# Designing a minibinder against a Myxococcia four helix bundle protein

The target is a four helix bundle protein from Myxococcia.

Target sequence: MFDALEISLQFLERLVPVETRIRQRSAALAKQLANASESISLNLGEGRMRRDGDRRRHYEMAAGSASEVTVALRIAVAKRYVSAAEIAEVEALLDRVRAMLYRLTER

Starting binder sequence: SRKALADEADALFEKVDSSDATQEDLEAGAAFLIKNGVISEEEKKEIRAEGISKSMFADFLDLYADDLKQ

This is the structural model for those sequences.
């Protein structure tokens, strides 16, 4: 199953070891990453139970959280908590989620 | 009319979003979206190839209906 919610859950699953590595170096960044990444899935789940503008607004919130996760991962690489190679798979999943959210929320 | 299209999109959404949605329901929803320029044939193929079908089509139907009501 490959809807946006399901891909976001796959992302969370694959993120676990990356988040664990980051937490060893910065608990604060790992907490921000965890909150933002979970927010993607929560807003996708909430939006699909809503209609019209409410659905769109939750999907836009999910897109915002996805951008925050992108930045958090870039911070982790810049500070050398993880390497670019270590996050390549999770970034690919995140890019898929972001692309779907962009397509769903554009007018 | 925009209202007629919105009503049709809403009806298709209800079928596609149902736990009982059939392959015919999904194809009808996708065909409506293509006919009205919401998605392309290529996008339909990509969605089907990745297994993203029910939720994405339901999303497009709901949001298109909302746009028509503006």
């Amino acid at each position: 199953m490959f809807d946006a919610l399901e891909i976001s859950l796959q992302f969370l699953e694959r993120l676990v070891p990356v988040e664990t590595r980051i937490r060893q170096r910065s608990a604060a960044l790992a907490k921000q990453l965890a909150n933002a990444s979970e927010s993607i899935s929560l807003n996708l789940g909430e939006g699909r139970m809503r209609r019209d503008g409410d659905r769109r607004r939750h999907y836009e919130m999910a897109a915002g959280s996805a951008s925050e996760v992108t930045v958090a991962l870039r911070i982790a690489v810049a500070k050398r908590y993880v390497s670019a190679a270590e996050i390549a798979e999770v970034e690919a999943l995140l890019d898929r989620v972001r692309a779907m959210l962009y397509r769903l929320t554009e007018r | 009319s925009r209202k007629a299209l919105a009503d049709e999109a809403d009806a298709l959404f209800e079928k596609v979003d149902s736990s009982d949605a059939t392959q015919e329901d999904l194809e009808a929803g996708a065909a409506f979206l293509i006919k009205n320029g919401v998605i392309s044939e290529e996008e339909k193929k990509e969605i089907r190839a990745e297994g993203i079908s029910k939720s994405m089509f339901a999303d497009f139907l709901d949001l298109y209906a909302d746009d028509l009501k503006q």

All structures and binding effects here are computed rather than measured, so read them as predictions.

## Design 1

What does L63R/A65Q do to the starting binder?

Prediction: The pair is strongly deleterious. Binder Leu63, in helix 4, originally rests against target Arg55, Arg56 and Leu104, while Ala65 has no stable partner. The variant has no reliable pose, so contacts cannot assign blame. The starting binder remains the working design.

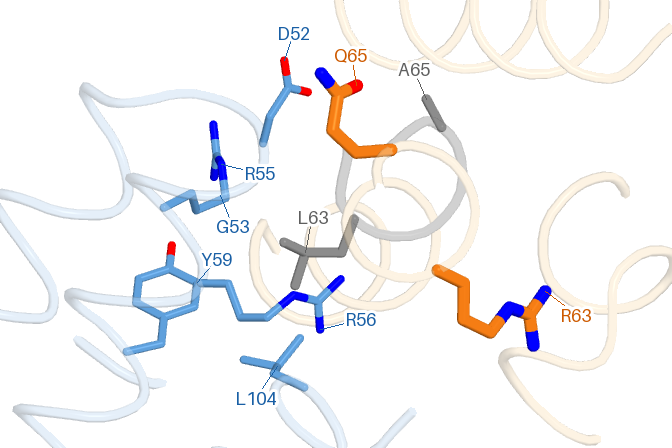
L63R/A65Q laid onto the earlier pose near target Asp52, Arg56 and Leu104, with old side chains gray, new ones orange and target residues blue. These views use one predicted model apiece and draw its polar contacts as dashes; the discussion ignores those that don't recur across predictions.

## Design 2

How does I52W/S55Q/F60L fare?

Prediction: Predicted binding is improved. Binder Trp52 keeps its loop's contact with target Phe2, Gln55 packs against target Arg48 where serine only grazed it, and Leu60 largely withdraws from target Arg103 and Leu104. Binder Glu46 and Ser53 gain packing with target Phe2 and Asp3, respectively. Better coverage of the target's N-terminus may explain the gain, though no swap is isolated. This becomes the working design.

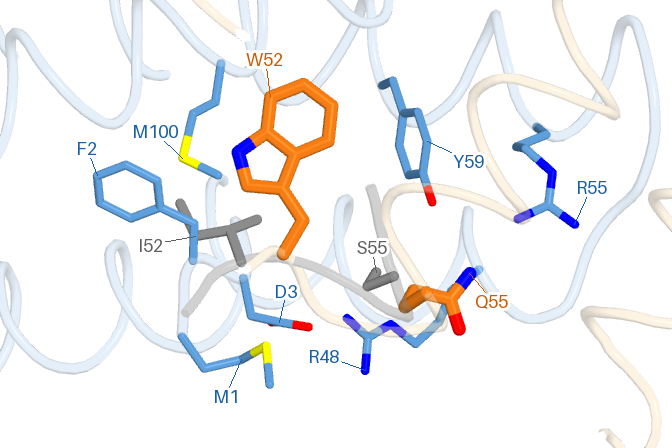
S55Q and I52W near target Phe2, Asp3 and Arg48.

## Design 3

What follows from E43Q/W52L/D66S?

Prediction: This is a much poorer predicted binder. Gln43 in binder helix 3 loses the salt bridge to target Arg103, Ser66 loses the one to target Arg56, and Leu52 lets go of target Phe2. Lost charge pairing and lost aromatic packing could both contribute.

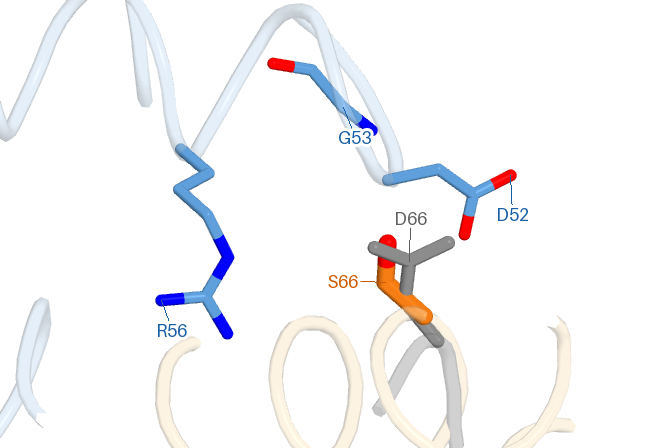
D66S beside target Asp52, Gly53 and Arg56.

## Design 4

How does the working design respond to D66A/D67W?

Prediction: Predicted binding is sharply reduced. The binder's aspartates pair with target Arg56 and Arg107, respectively, and neither replacement is charged. That may be the cost, but the variant cannot be placed with confidence.

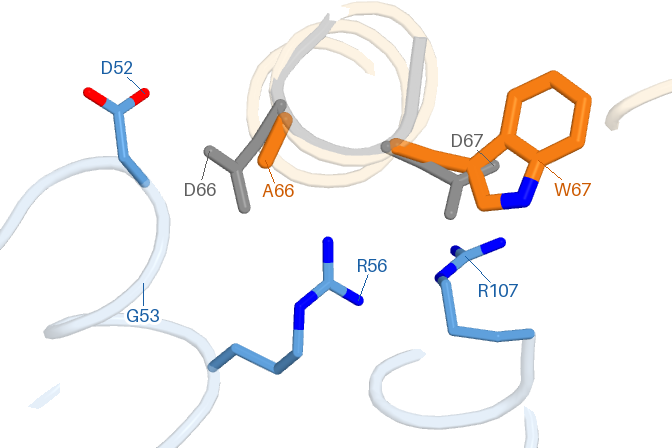
D66A/D67W laid onto the earlier pose near target Arg56 and Arg107.

## Design 5

What is the effect of I39T/Q55M?

Prediction: The swaps are predicted to be very harmful. Binder loop position 39 only brushes target Arg103 either way, and Met55 still lies against target Arg48. Elsewhere, binder Glu46 leaves target Phe2 and Ser53 loses a hydrogen bond to target Asp3, suggesting an indirect cost.

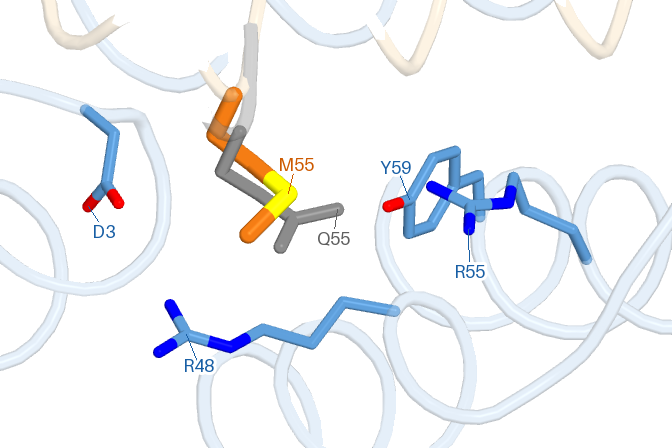
Q55M near target Asp3 and Arg48.

## Design 6

What happens with D67Q alone?

Prediction: The variant is predicted to bind far more weakly. Binder Gln67 packs against target Arg107 and hydrogen-bonds to its backbone, but the aspartate's salt bridge is gone. Neutral contacts appear to be a poor substitute for charge pairing here.

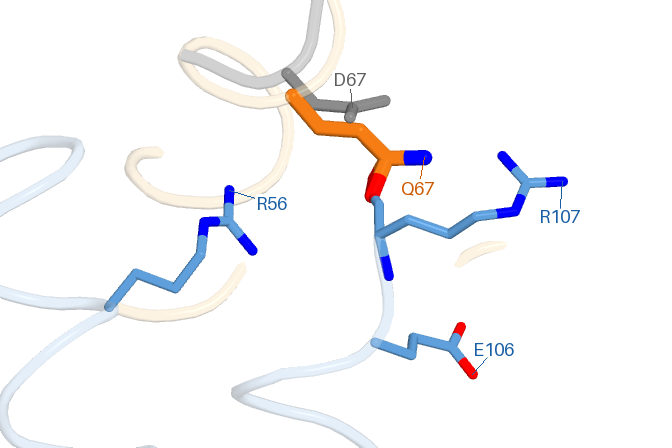
D67Q beside target Arg56, Glu106 and Arg107.

## Design 7

How does V38L/Q55S compare with the working design?

Prediction: It is predicted to be highly deleterious. Binder Val38 hydrogen-bonds through its backbone to target Arg103, and Gln55 leans on target Arg48. Serine has less reach, but without a dependable pose the cause stays open.

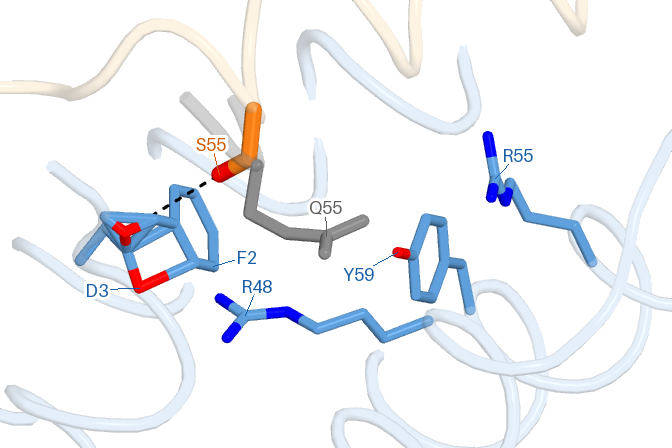
Q55S near target Asp3, Arg48 and Arg55.

## Design 8

What does A65Q do by itself?

Prediction: The swap is predicted to be beneficial. Binder Ala65 makes no lasting contact, whereas Gln65 hydrogen-bonds to target Asp52. A longer, neutral hydrogen-bond donor plausibly suits this carboxylate, which already has binder acids nearby. A65Q joins the working design.

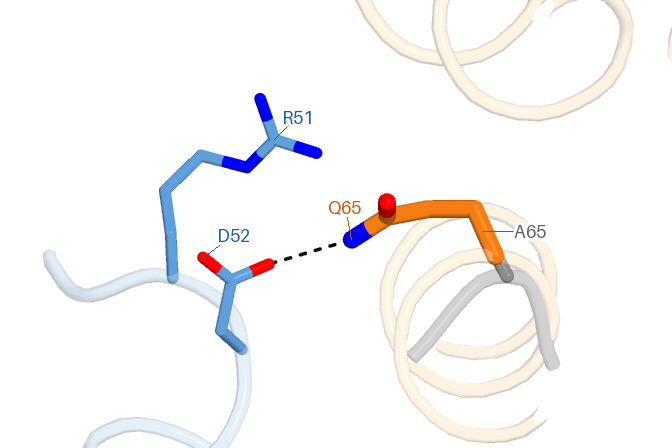
A65Q beside target Arg51 and Asp52.

## Design 9

Where does D59L/D66N lead?

Prediction: Predicted binding is greatly reduced. Binder Asp59 forms a salt bridge with target Arg55 and a hydrogen bond with target Tyr59, while binder Asp66 pairs with target Arg56. Removing both charges probably matters, although no trustworthy pose emerges.

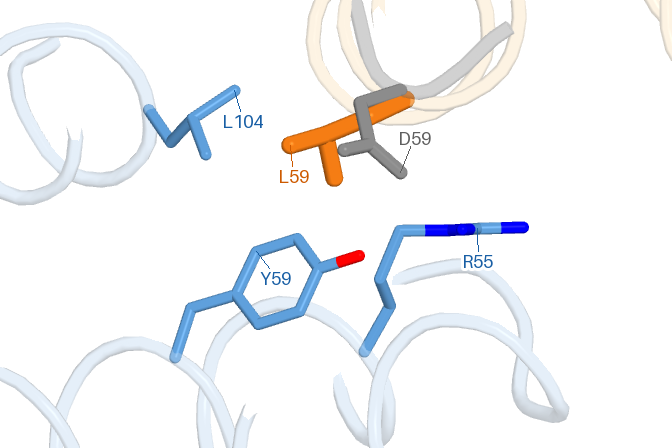
D59L laid onto the earlier pose near target Arg55, Tyr59 and Leu104.

## Design 10

What comes of Q65E/D67G?

Prediction: The result is a far poorer predicted binder. Its placement is uncertain, but binder Glu65 would face target Asp52 with a like charge. Gly67 cannot keep the salt bridge to target Arg107 and may also loosen the binder's helix.

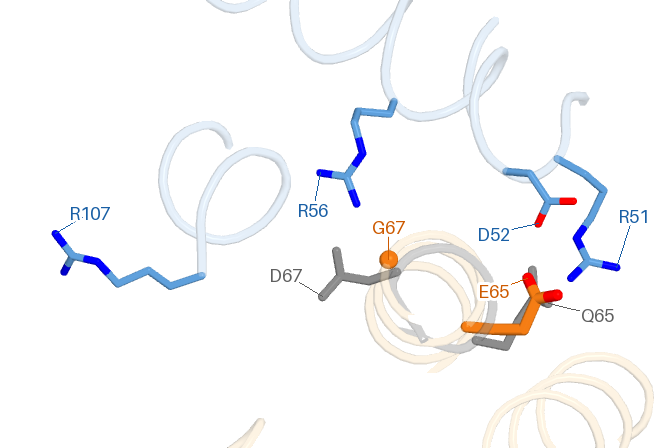
Q65E/D67G near target Asp52 and Arg107.

## Design 11

How does L60F/Q65M/D67E affect binding?

Prediction: The combination is predicted to be very harmful. Binder Phe60 regains packing with target Arg103 and Leu104, and Glu67 preserves the bridge to target Arg107. However, Met65 gives up the hydrogen bond to target Asp52, and binder Ser53 stops bonding to the backbone of target Phe2. These losses may outweigh the added packing.

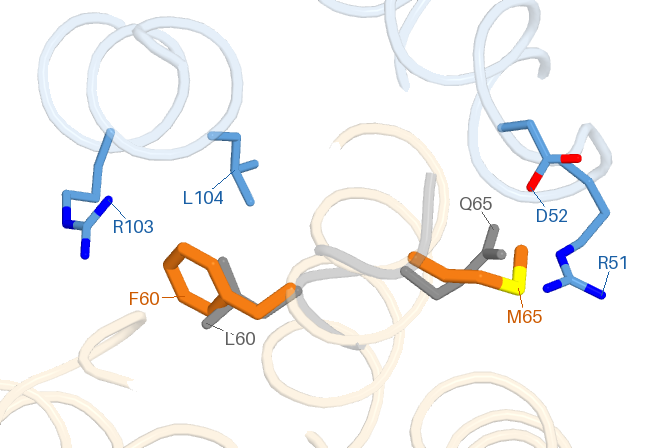
L60F and Q65M near target Asp52, Arg103 and Leu104.

## Design 12

What does Q55I/L60F/D67G change?

Prediction: Much weaker binding is predicted. Binder Ile55 retains contact with target Arg48, and Phe60 settles against target Arg103 and Leu104, but Gly67 forfeits the salt bridge to target Arg107. That loss is a likely contributor, given design 6, and contacts with target Phe2 also thin out.

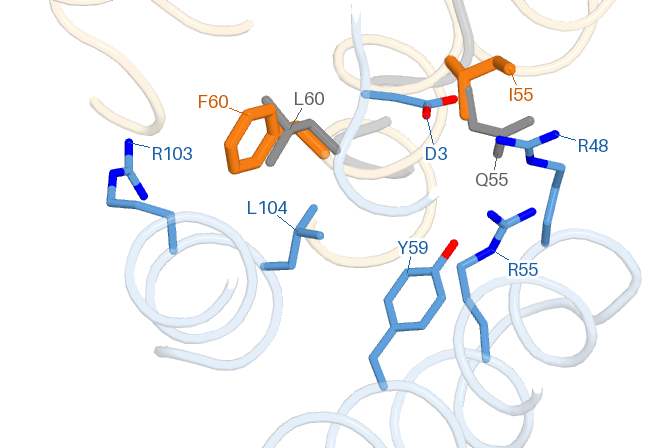
Q55I and L60F near target Arg48, Arg103 and Leu104.

## Design 13

What is expected of V38E/L60Y/D67T?

Prediction: The set is predicted to be strongly deleterious. Binder Glu38 gains a salt bridge to target Arg107, Tyr60 hydrogen-bonds to target Arg103 and Arg107, and Thr67 trades its salt bridge for hydrogen bonds. Meanwhile binder Trp52 and Glu46 come off target Phe2. Gains at the target's C-terminus apparently do not repay these losses.

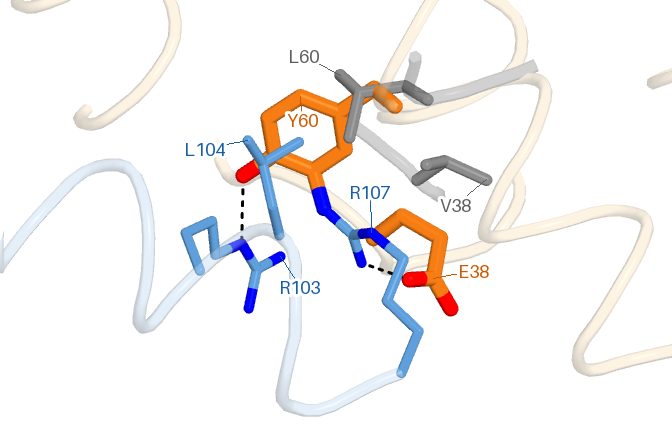
L60Y and V38E beside target Arg103, Leu104 and Arg107.

## Design 14

How does F13Y/E50L/S53L perform?

Prediction: Predicted binding is severely reduced. Tyr13 in binder helix 1 adds a hydrogen bond to target Arg55, and position 50 stays marginal. Binder Ser53 had nestled against target Met1 and Asp3, hydrogen-bonding to the target's Phe2 and Asp3; Leu53 keeps none of this. The site may need a small polar residue, though S53L is not tested alone.

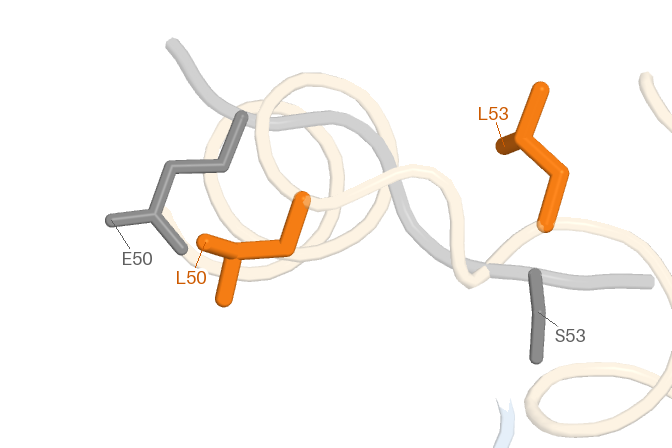
S53L and E50L, with the old binder laid onto the new pose and no target residue close enough to draw.

## Design 15

What does the single swap D59Y do?

Prediction: It is predicted to be highly harmful. The binder's new tyrosine contacts target Arg55, Arg56, Tyr59 and Leu104 but cannot form the aspartate's salt bridge. The pose moves, and binder Val38 and Glu43 lose target Arg103 as other salt bridges form. Lost charge, added bulk or both may be responsible.

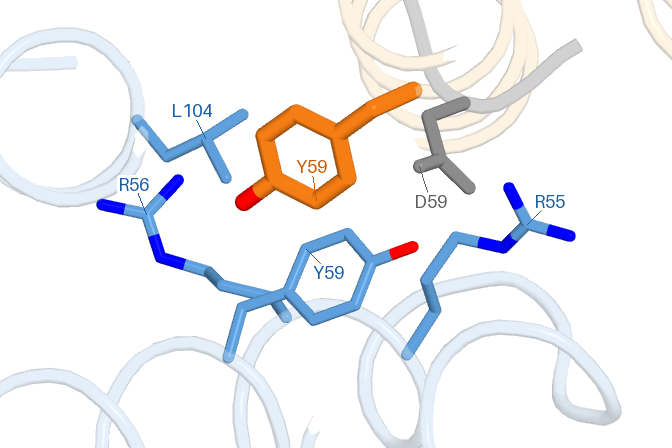
D59Y among target Arg55, Arg56, Tyr59 and Leu104.

## Design 16

What results from L5I/L63R?

Prediction: The variant is predicted to bind more tightly and becomes the working design. Binder position 5 has no stable target contact before or after. Arg63 exchanges leucine's packing for a hydrogen bond to the backbone of target Glu106, despite lying near positively charged target Arg56. The binder repositions: its Glu50 replaces Glu43 opposite target Arg103, Trp52 reaches target Met100, and Phe13 meets target Arg55.

The gain may come from this rearrangement, and neither swap is isolated. Binder Arg63 and Gln65 were both in design 1, so their effect seems to depend on the surrounding sequence.

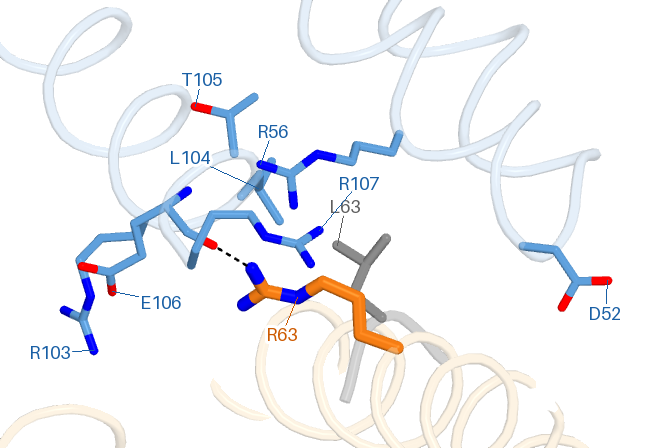
L63R near target Arg56, Leu104 and Glu106.

## Design 17

How does D17L/D59N/D66E turn out?

Prediction: It is a much poorer predicted binder. The pose changes, and none of the new residues holds a stable contact. Binder Asp17 was peripheral, but Asp59 had paired with target Arg55 and Asp66 had rested against target Asp52. Binder Trp52 also loses target Phe2. Neutralizing position 59 is a plausible cause, consistent with designs 9 and 15.

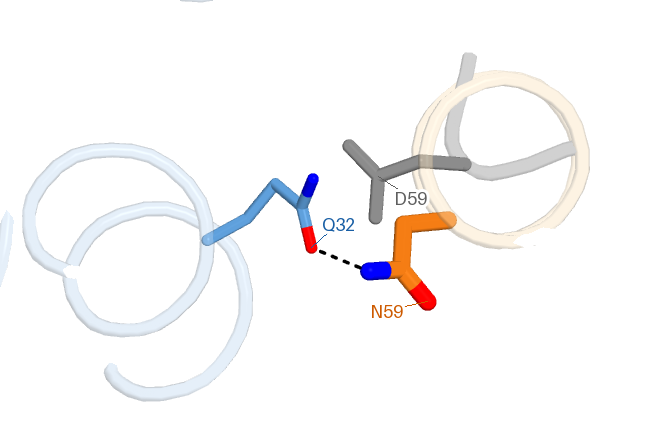
D59N near target Gln32, with the old binder laid onto the new pose.

## What the predictions favor

Design 16 is the best overall, a far better predicted binder than the start, and carries L5I/I52W/S55Q/F60L/L63R/A65Q.

Final sequence: SRKAIADEADALFEKVDSSDATQEDLEAGAAFLIKNGVISEEEKKEIRAEGWSKQMFADLLDRYQDDLKQ

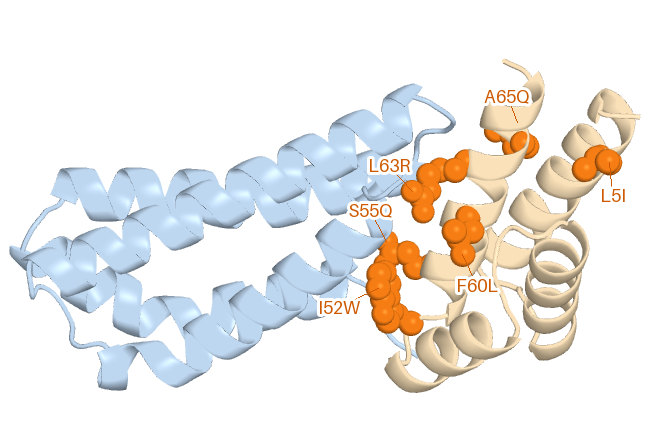
The final complex, with the target pale blue, the binder pale orange and side chains that differ from the start as orange spheres.

The predictions favor acids facing the target's arginines. Binder Asp59 pairs with target Arg55, and every design replacing it fares much worse. Binder Asp10, Glu14 and Asp62, never varied, pair with target Arg51, and Glu50 with target Arg103. Binder Asp67 matters in the earlier pose, although its salt bridge is absent from the final one. Keeping Asp66 also looks favorable, though it is never swapped alone.

Aromatic binder residues supply packing: Phe13 against target Arg51 and Arg55, and Trp52 against target Phe2, Met100, Arg103 and Leu104. Long polar side chains supply hydrogen bonds: Gln65 to target Asp52, Gln55 to the backbone of target Ala4 and, in this sequence context, Arg63 to the backbone of target Glu106.

The predictions disfavor neutralizing the acids of binder helix 4, replacing its Gln55 or Gln65, and adding contacts elsewhere at the expense of those with target Phe2 and Asp3.